Student: Let's go through one antibody design step by step. The target is an arsenate reductase of the glutaredoxin type from Bacteriovoracales, perhaps just one domain of the protein. Its sequence is: MKKAILIHNPRCSKSRGAKEILEEQGIEFDTIDYLKDGLKEKLLSHLPSLLGLTYKEMVREKEDVYKELGLSNKNPSDKEWIQILMKHPILIERPIFIYGERAVVARPSELVTSIL
The starting antibody, heavy and light variable domains, is: VH: QVQLTESGPGLVAPSQSLSITCTVSGFSLTDAWIHWVRQPPGKGLEWLVVISKSGTEYYNSALKSRLSISKDNSKSQVFLKMNSLQTDDTAMYYCARLLKNPYWGQGTTLTVSS VL: DIELTQSPATLSVTPGDSVSLSCRASQSIGIVLHWYQQKSHESPRLLIKYASTLLSGIPSRFSGSGSGTDFTLSINSVETEDFGMYFCQQSVGFPYTFGGGTKLEIK

Modelled complex:
């Protein structure tokens, strides 16, 4: 059984759409409400490789906290990024679907099926 | 037991509109996605549209300007409407659950002819 | 839209023969490819989902393989009840699309 995780924001239409599509496909998956429960350091350390993205590429640059932290003018290390995202999970682009050794940012929601 | 049954007008004239009803039993429309698929005589299958359990609609973009889908959860009915019919819209029309708990209706034939 | 091309269009065989039906996608769809059987005057029936997962109640002589763009449905020792149309279908994104079909007929 491949590990399947949806990093989910119930207030985001793309995230709700992704969840609904996965359920229709009959995929068993765990849901993480990442704004409520946060993301664990271990998962955050793996996300860039699973996504094929850098930490900067998987964050929402339009968030107020991005500007407040001056991130456009910084080059945080991987360790620094993990701490930033643990403290400020709102920065993480959503939804993220993880399936085995692959992940996708599901914008649009239908992209969850591209890594099955 | 699960059942989906399509009902429609059978014969319509060109330029008119189609309305087909899918009546379901053995499950709730709040738990299922209902797809519409058509098959012209002697030809393959063409996916048209789906309505999700929550009511979100996804359309075949080639036909979107002429299609609409709706449902009434309390009546266990899903409705397909197609405008501006042409003779090449002649087909068997199916409603179906495709992947999760897959089940197809028997289909209803539409003939578009003068 | 993702185009699915099935070949051959018609496959004429004698019961007991083993056969393979091909489906090719216009772009990679991973394993998100499903196979249907349609007998004369019947609705389509899902045989295999996600390239290789056999649905409950489908005989073990049916199998599926492939990933990416090239997919195969195999029938080991065709039985008389197997004659009919076979369609592949992708569900990677909307619109869902079907292949044009392969007719399996008695020689």
Where does it sit?

Tutor: Mostly on an acidic stretch of the target, E20 to I27, with a second patch at E110 to L116. On the heavy chain, W33 lies against target E20, I21 and E24, S52 and S54 hydrogen-bond to E20, K53 pairs with E23, and K100 rests on E24. On the light chain, Y50 hydrogen-bonds to Q25, V32 meets L116, V92 bonds to T113 through its backbone, and F94 covers E110. Residues are numbered straight along each chain. Both the structures and the binding outcomes we discuss are computer predictions; nobody has measured them.

Student: Trial 1 is heavy L98P, in the third heavy loop. How does it fare?

Tutor: It underperforms the parent sequence in silico, so L98 stays. The leucine has no steady contact with the target, and the proline only grazes target E24. The contacts therefore don't explain the drop. Proline does restrict the backbone more than leucine, which may matter in this loop.

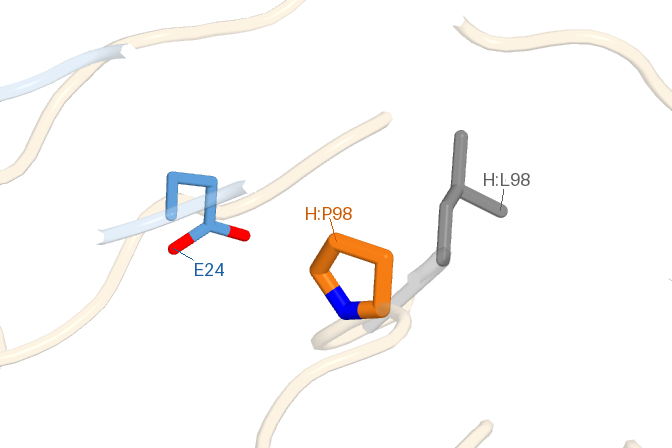
Heavy L98P beside target E24, with the old side chain in gray, the new one in orange and the target in blue. Dashes in these pictures mark polar contacts in a single prediction; a bond that most other predictions lack is treated as absent in the text.

Student: Trial 2 keeps the position but makes it aromatic: heavy L98F.

Tutor: The modelled interaction is about as strong as before, and the parent sequence is kept. Like the proline, F98 makes only slight contact with target E24. A larger ring here seems to find little to press against, which would fit the flat result.

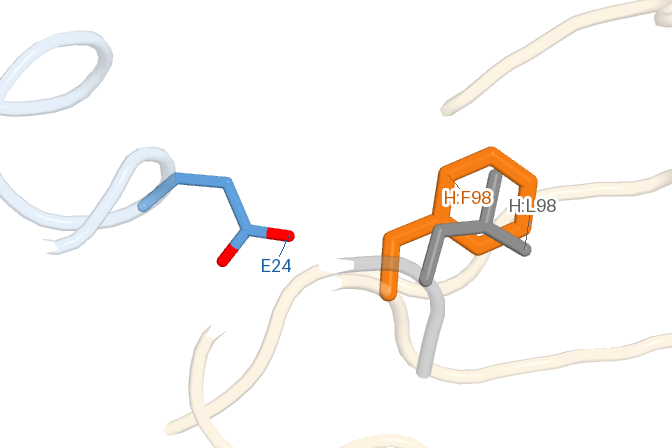
Heavy L98F, shown with target E24.

Student: In trial 3 the change is light G93V, in the third light loop. What does a side chain do there?

Tutor: Very little: it is expected neither to help nor to hurt, and G93 remains. Glycine touches target T113 lightly, and so does valine. The added bulk is apparently tolerated, but it brings no firm new contact.

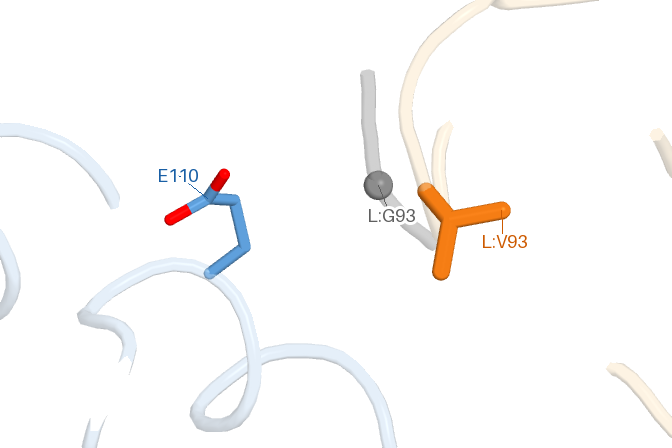
Light G93V, with target E110 drawn.

Student: Trial 4 pairs two changes, heavy K100R and light G93R. Do two arginines suit such an acidic site?

Tutor: The pair performs level with the parent sequence in silico, so neither is carried forward. Heavy R100 still lies on target E24 and adds a side-chain hydrogen bond to the backbone of E23. Light R93 only brushes T113, as the glycine did. One likely reading is that K100 already supplies the positive charge this spot can use, though the two changes were not tested apart.

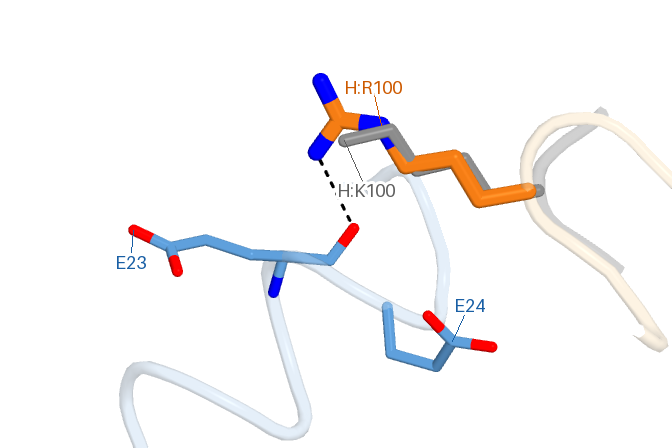
Heavy K100R, with target E23 and E24.

Student: Trial 5 is light V92F, next door in the third light loop.

Tutor: This one outperforms the parent sequence in silico, and F92 joins it. V92 reaches target T113 through a backbone hydrogen bond. F92 keeps that bond and also lays its side chain against T113 and S114. The larger aromatic surface probably accounts for the gain, since the backbone contact is unchanged.

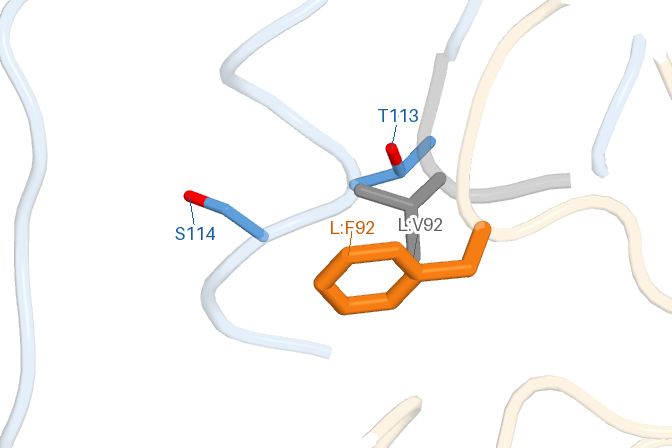
Light V92F, with target T113 and S114.

Student: Trial 6 again combines two changes, heavy K53Q and light F94Y. The first gives up a charge facing an acid, doesn't it?

Tutor: It does, yet the modelled interaction gets stronger, and both changes enter the parent sequence. Heavy Q53 still packs on target E20 and trades the salt bridge with E23 for a hydrogen bond. Light Y94 stays on E110, as F94 did. Elsewhere, heavy W33 gains a hydrogen bond to the backbone of E20, and light Y50 now packs on Q25. Those gains may explain the improvement, but we can't say which change brings them.

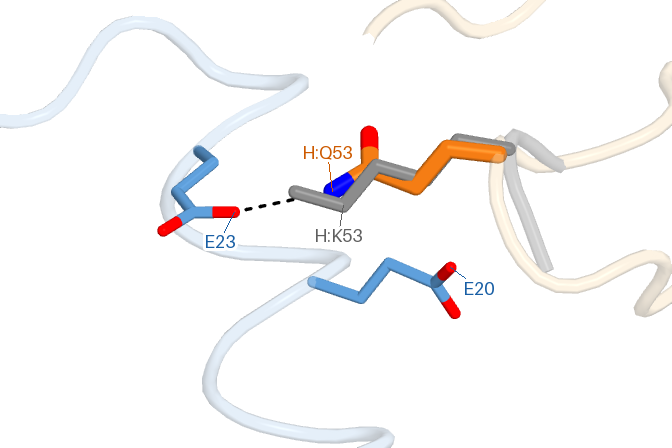
Heavy K53Q, with target E20 and E23.

Student: Trial 7 is heavy L99K, in the third heavy loop. It offers another positive charge near the glutamates.

Tutor: It is expected to hurt badly, and L99 is retained. The leucine packs on target Q25, while the lysine leaves it and merely skims E23 and E24. Heavy K100 also loses its hold on E24, and W33 loses its new bond to E20. The spot seems to need a nonpolar side chain more than a charge.

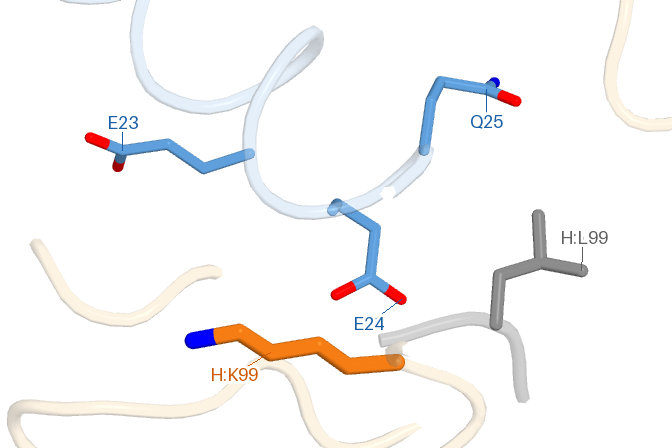
Heavy L99K, with target E23, E24 and Q25.

Student: Trial 8 puts a big side chain in the second heavy loop: heavy S54Y.

Tutor: The modelled interaction becomes much weaker, so S54 stays. Serine holds target E20 with two hydrogen bonds, one from its backbone and one from its side chain. Tyrosine packs on E20 but makes neither. Q53 also comes off E20, W33 loses its bond there, and heavy Y58 loses one to E110. Tyrosine is probably too large for this close contact.

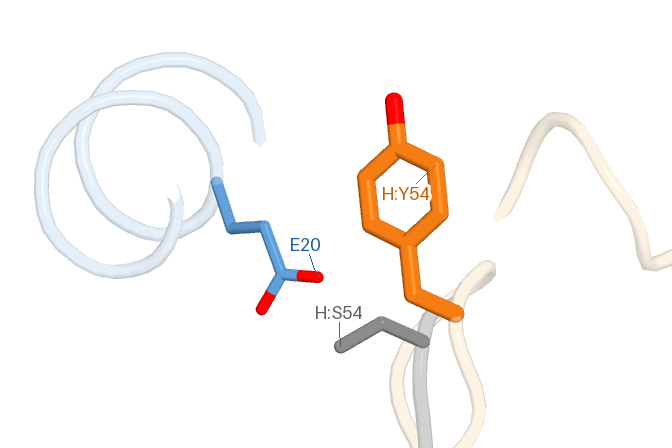
Heavy S54Y, with target E20.

Student: Trial 9 returns to position 53 with heavy Q53R, alongside heavy N101K. Does restoring a charge pay off?

Tutor: No, the pair falls far below the parent sequence in silico, and Q53 and N101 are kept. R53 does form salt bridges with target E20 and E23, while K101, like N101, has no steady contact. Meanwhile the hydrogen bonds of W33 to E20, Y58 to E110 and K100 to E24 all vanish. New salt bridges evidently don't make up for that in the model, though the blame can't be split between the two changes.

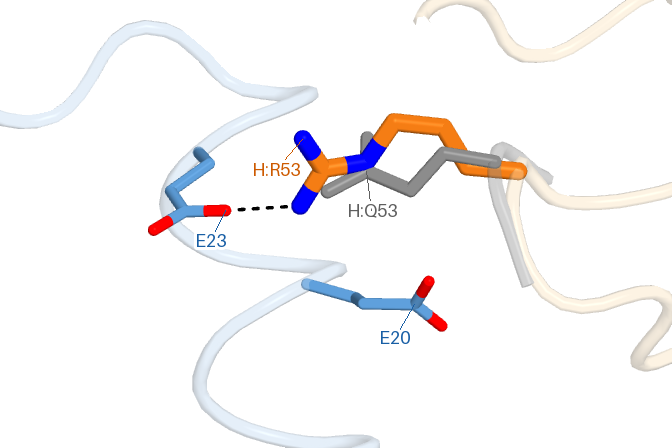
Heavy Q53R, with target E20 and E23.

Student: Trial 10 is heavy W33F, in the first heavy loop, so one aromatic replaces another.

Tutor: It underperforms in silico, and the tryptophan remains. F33 still packs on target E20, I21 and E24, but the hydrogen bond to E20's backbone is gone. Phenylalanine's side chain is smaller and can't form one, which likely contributes. Heavy Y58 also loses E110, and light V32 loses L116.

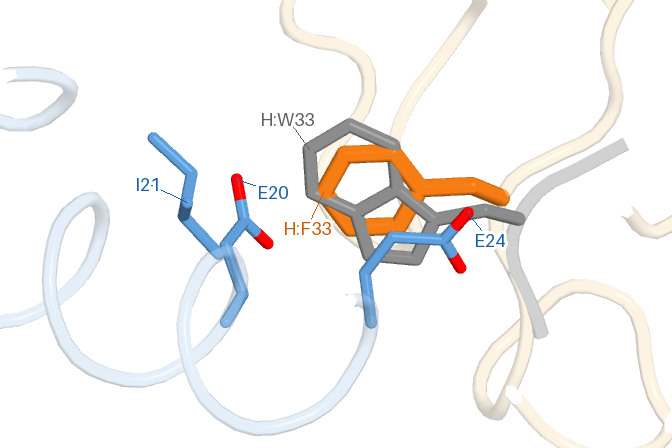
Heavy W33F, with target E20, I21 and E24.

Student: Trial 11 is light S91M, in the third light loop. What is the serine doing beforehand?

Tutor: The change is predicted to weaken binding severely, so S91 is kept. The serine bonds to target Q25 twice, through its backbone and its side chain. Methionine keeps only the backbone bond. Its longer, nonpolar side chain is probably a poor match for Q25. On the heavy chain, Y58 also loses E110, and K100 its backbone bond to E24.

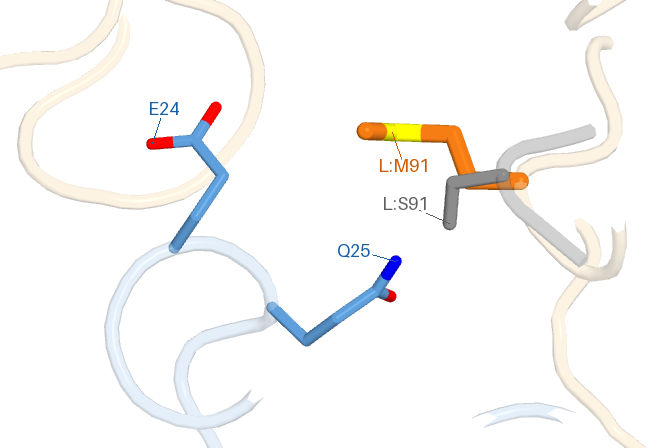
Light S91M, with target E24 and Q25.

Student: Trial 12 moves to the first light loop with light I31T.

Tutor: It outperforms the parent sequence in silico, and T31 is carried forward. The contacts don't show why: isoleucine and threonine both touch target L116 only slightly. Threonine is more polar, which may suit a residue at the edge of the contact, but that is a guess.

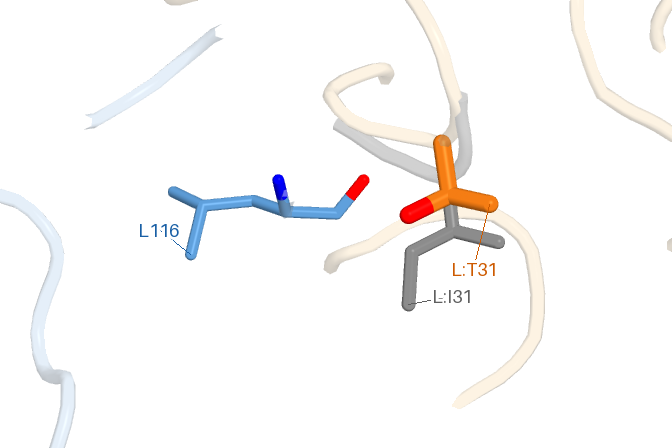
Light I31T, with target L116.

Student: Trial 13 goes back to light S91, this time with S91E. Could a polar residue stand in for serine?

Tutor: Not according to the model: the interaction gets far weaker, and S91 stays. The prediction can't place E91 reliably against the target, so the serine's two bonds to Q25 have no dependable replacement. Glutamate is larger and negatively charged, and either trait could be at fault in a site this acidic.

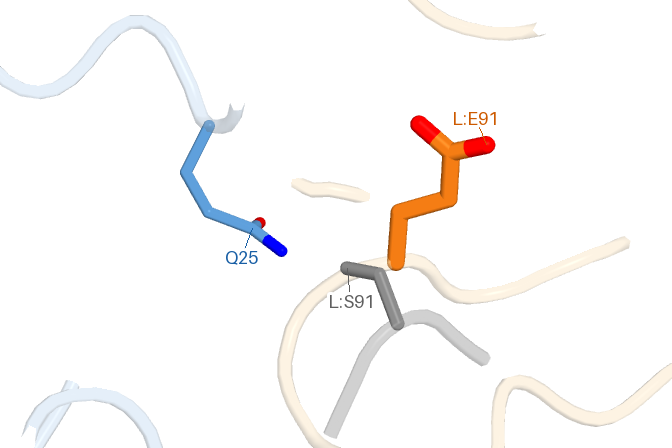
Light S91E, with target Q25.

Student: Trial 14 trims two side chains at once, heavy K100S and light S91G.

Tutor: The pair is expected to hurt a great deal, and neither change is adopted. K100 packs on target E23 and E24 and shares a backbone hydrogen bond with E24, while S91 holds Q25. With both replaced, neither position has a trustworthy placement. Losing the lysine's charge and length and the serine's polar group could each matter, but this trial can't separate them.

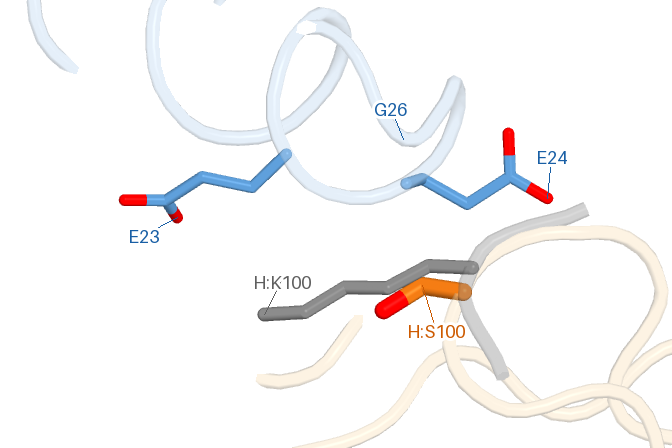
Heavy K100S, with target E23, E24 and G26.

Student: Trial 15 revisits the first light loop with light T31Q.

Tutor: It comes out level with the parent sequence, so T31 stays. Glutamine, like threonine, grazes target L116 and no more. A longer polar side chain appears acceptable here without adding anything.

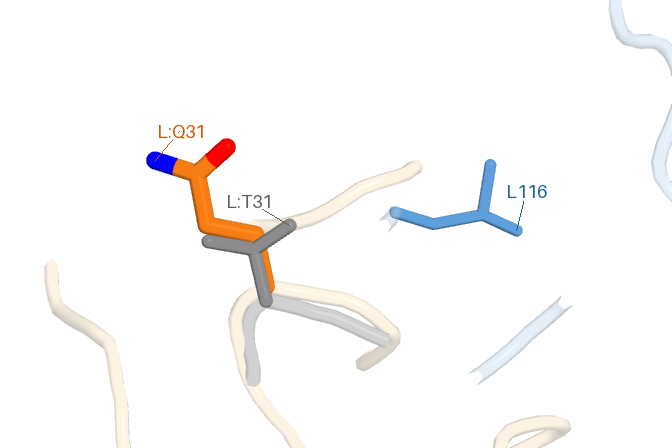
Light T31Q, with target L116.

Student: So which sequence is the best overall?

Tutor: The one carrying light V92F, heavy K53Q, light F94Y and light I31T. It is predicted to bind far better than the starting design, and its modelled interface is confident. The sequence is: VH: QVQLTESGPGLVAPSQSLSITCTVSGFSLTDAWIHWVRQPPGKGLEWLVVISQSGTEYYNSALKSRLSISKDNSKSQVFLKMNSLQTDDTAMYYCARLLKNPYWGQGTTLTVSS VL: DIELTQSPATLSVTPGDSVSLSCRASQSIGTVLHWYQQKSHESPRLLIKYASTLLSGIPSRFSGSGSGTDFTLSINSVETEDFGMYFCQQSFGYPYTFGGGTKLEIK

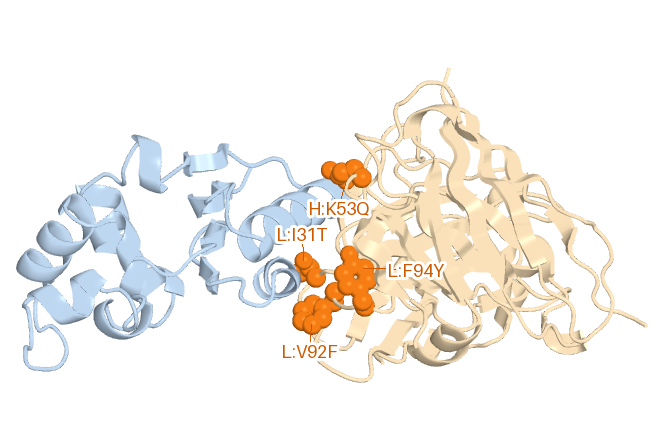
The whole final complex, with the target in pale blue, the antibody in pale orange and the changed side chains as orange spheres.

Student: What does this target want from a binder?

Tutor: The predictions favor a snug, mostly uncharged fit around E20 to Q25, with aromatic support near E110 to S114. On the heavy chain, they favor tryptophan at 33, for both its packing and its hydrogen bond, a small serine at 54, and leucine at 99 against Q25. K100 is worth keeping: arginine looks tolerable there, while serine appears only in a poor pair. Glutamine at 53 does well, but it arrived together with light Y94, so its own share is unknown.

On the light chain, S91 looks hard to replace, since methionine and glutamate both cost a lot and glycine sits in a failing pair. Position 92 favors phenylalanine, 94 accepts an aromatic, and 31 does well with threonine for reasons the contacts leave open. Light Y50 and heavy S52 and Y58 also hold the target in the final model, though no trial changes them.

As for what to avoid, don't add positive charge just because the target is acidic. Lysine at heavy 99 is predicted to hurt badly, and arginine at 53 does no better alongside N101K, despite its salt bridges. Avoid bulk at heavy 54 and proline at heavy 98 too. A new contact is worth little if its neighbours lose theirs.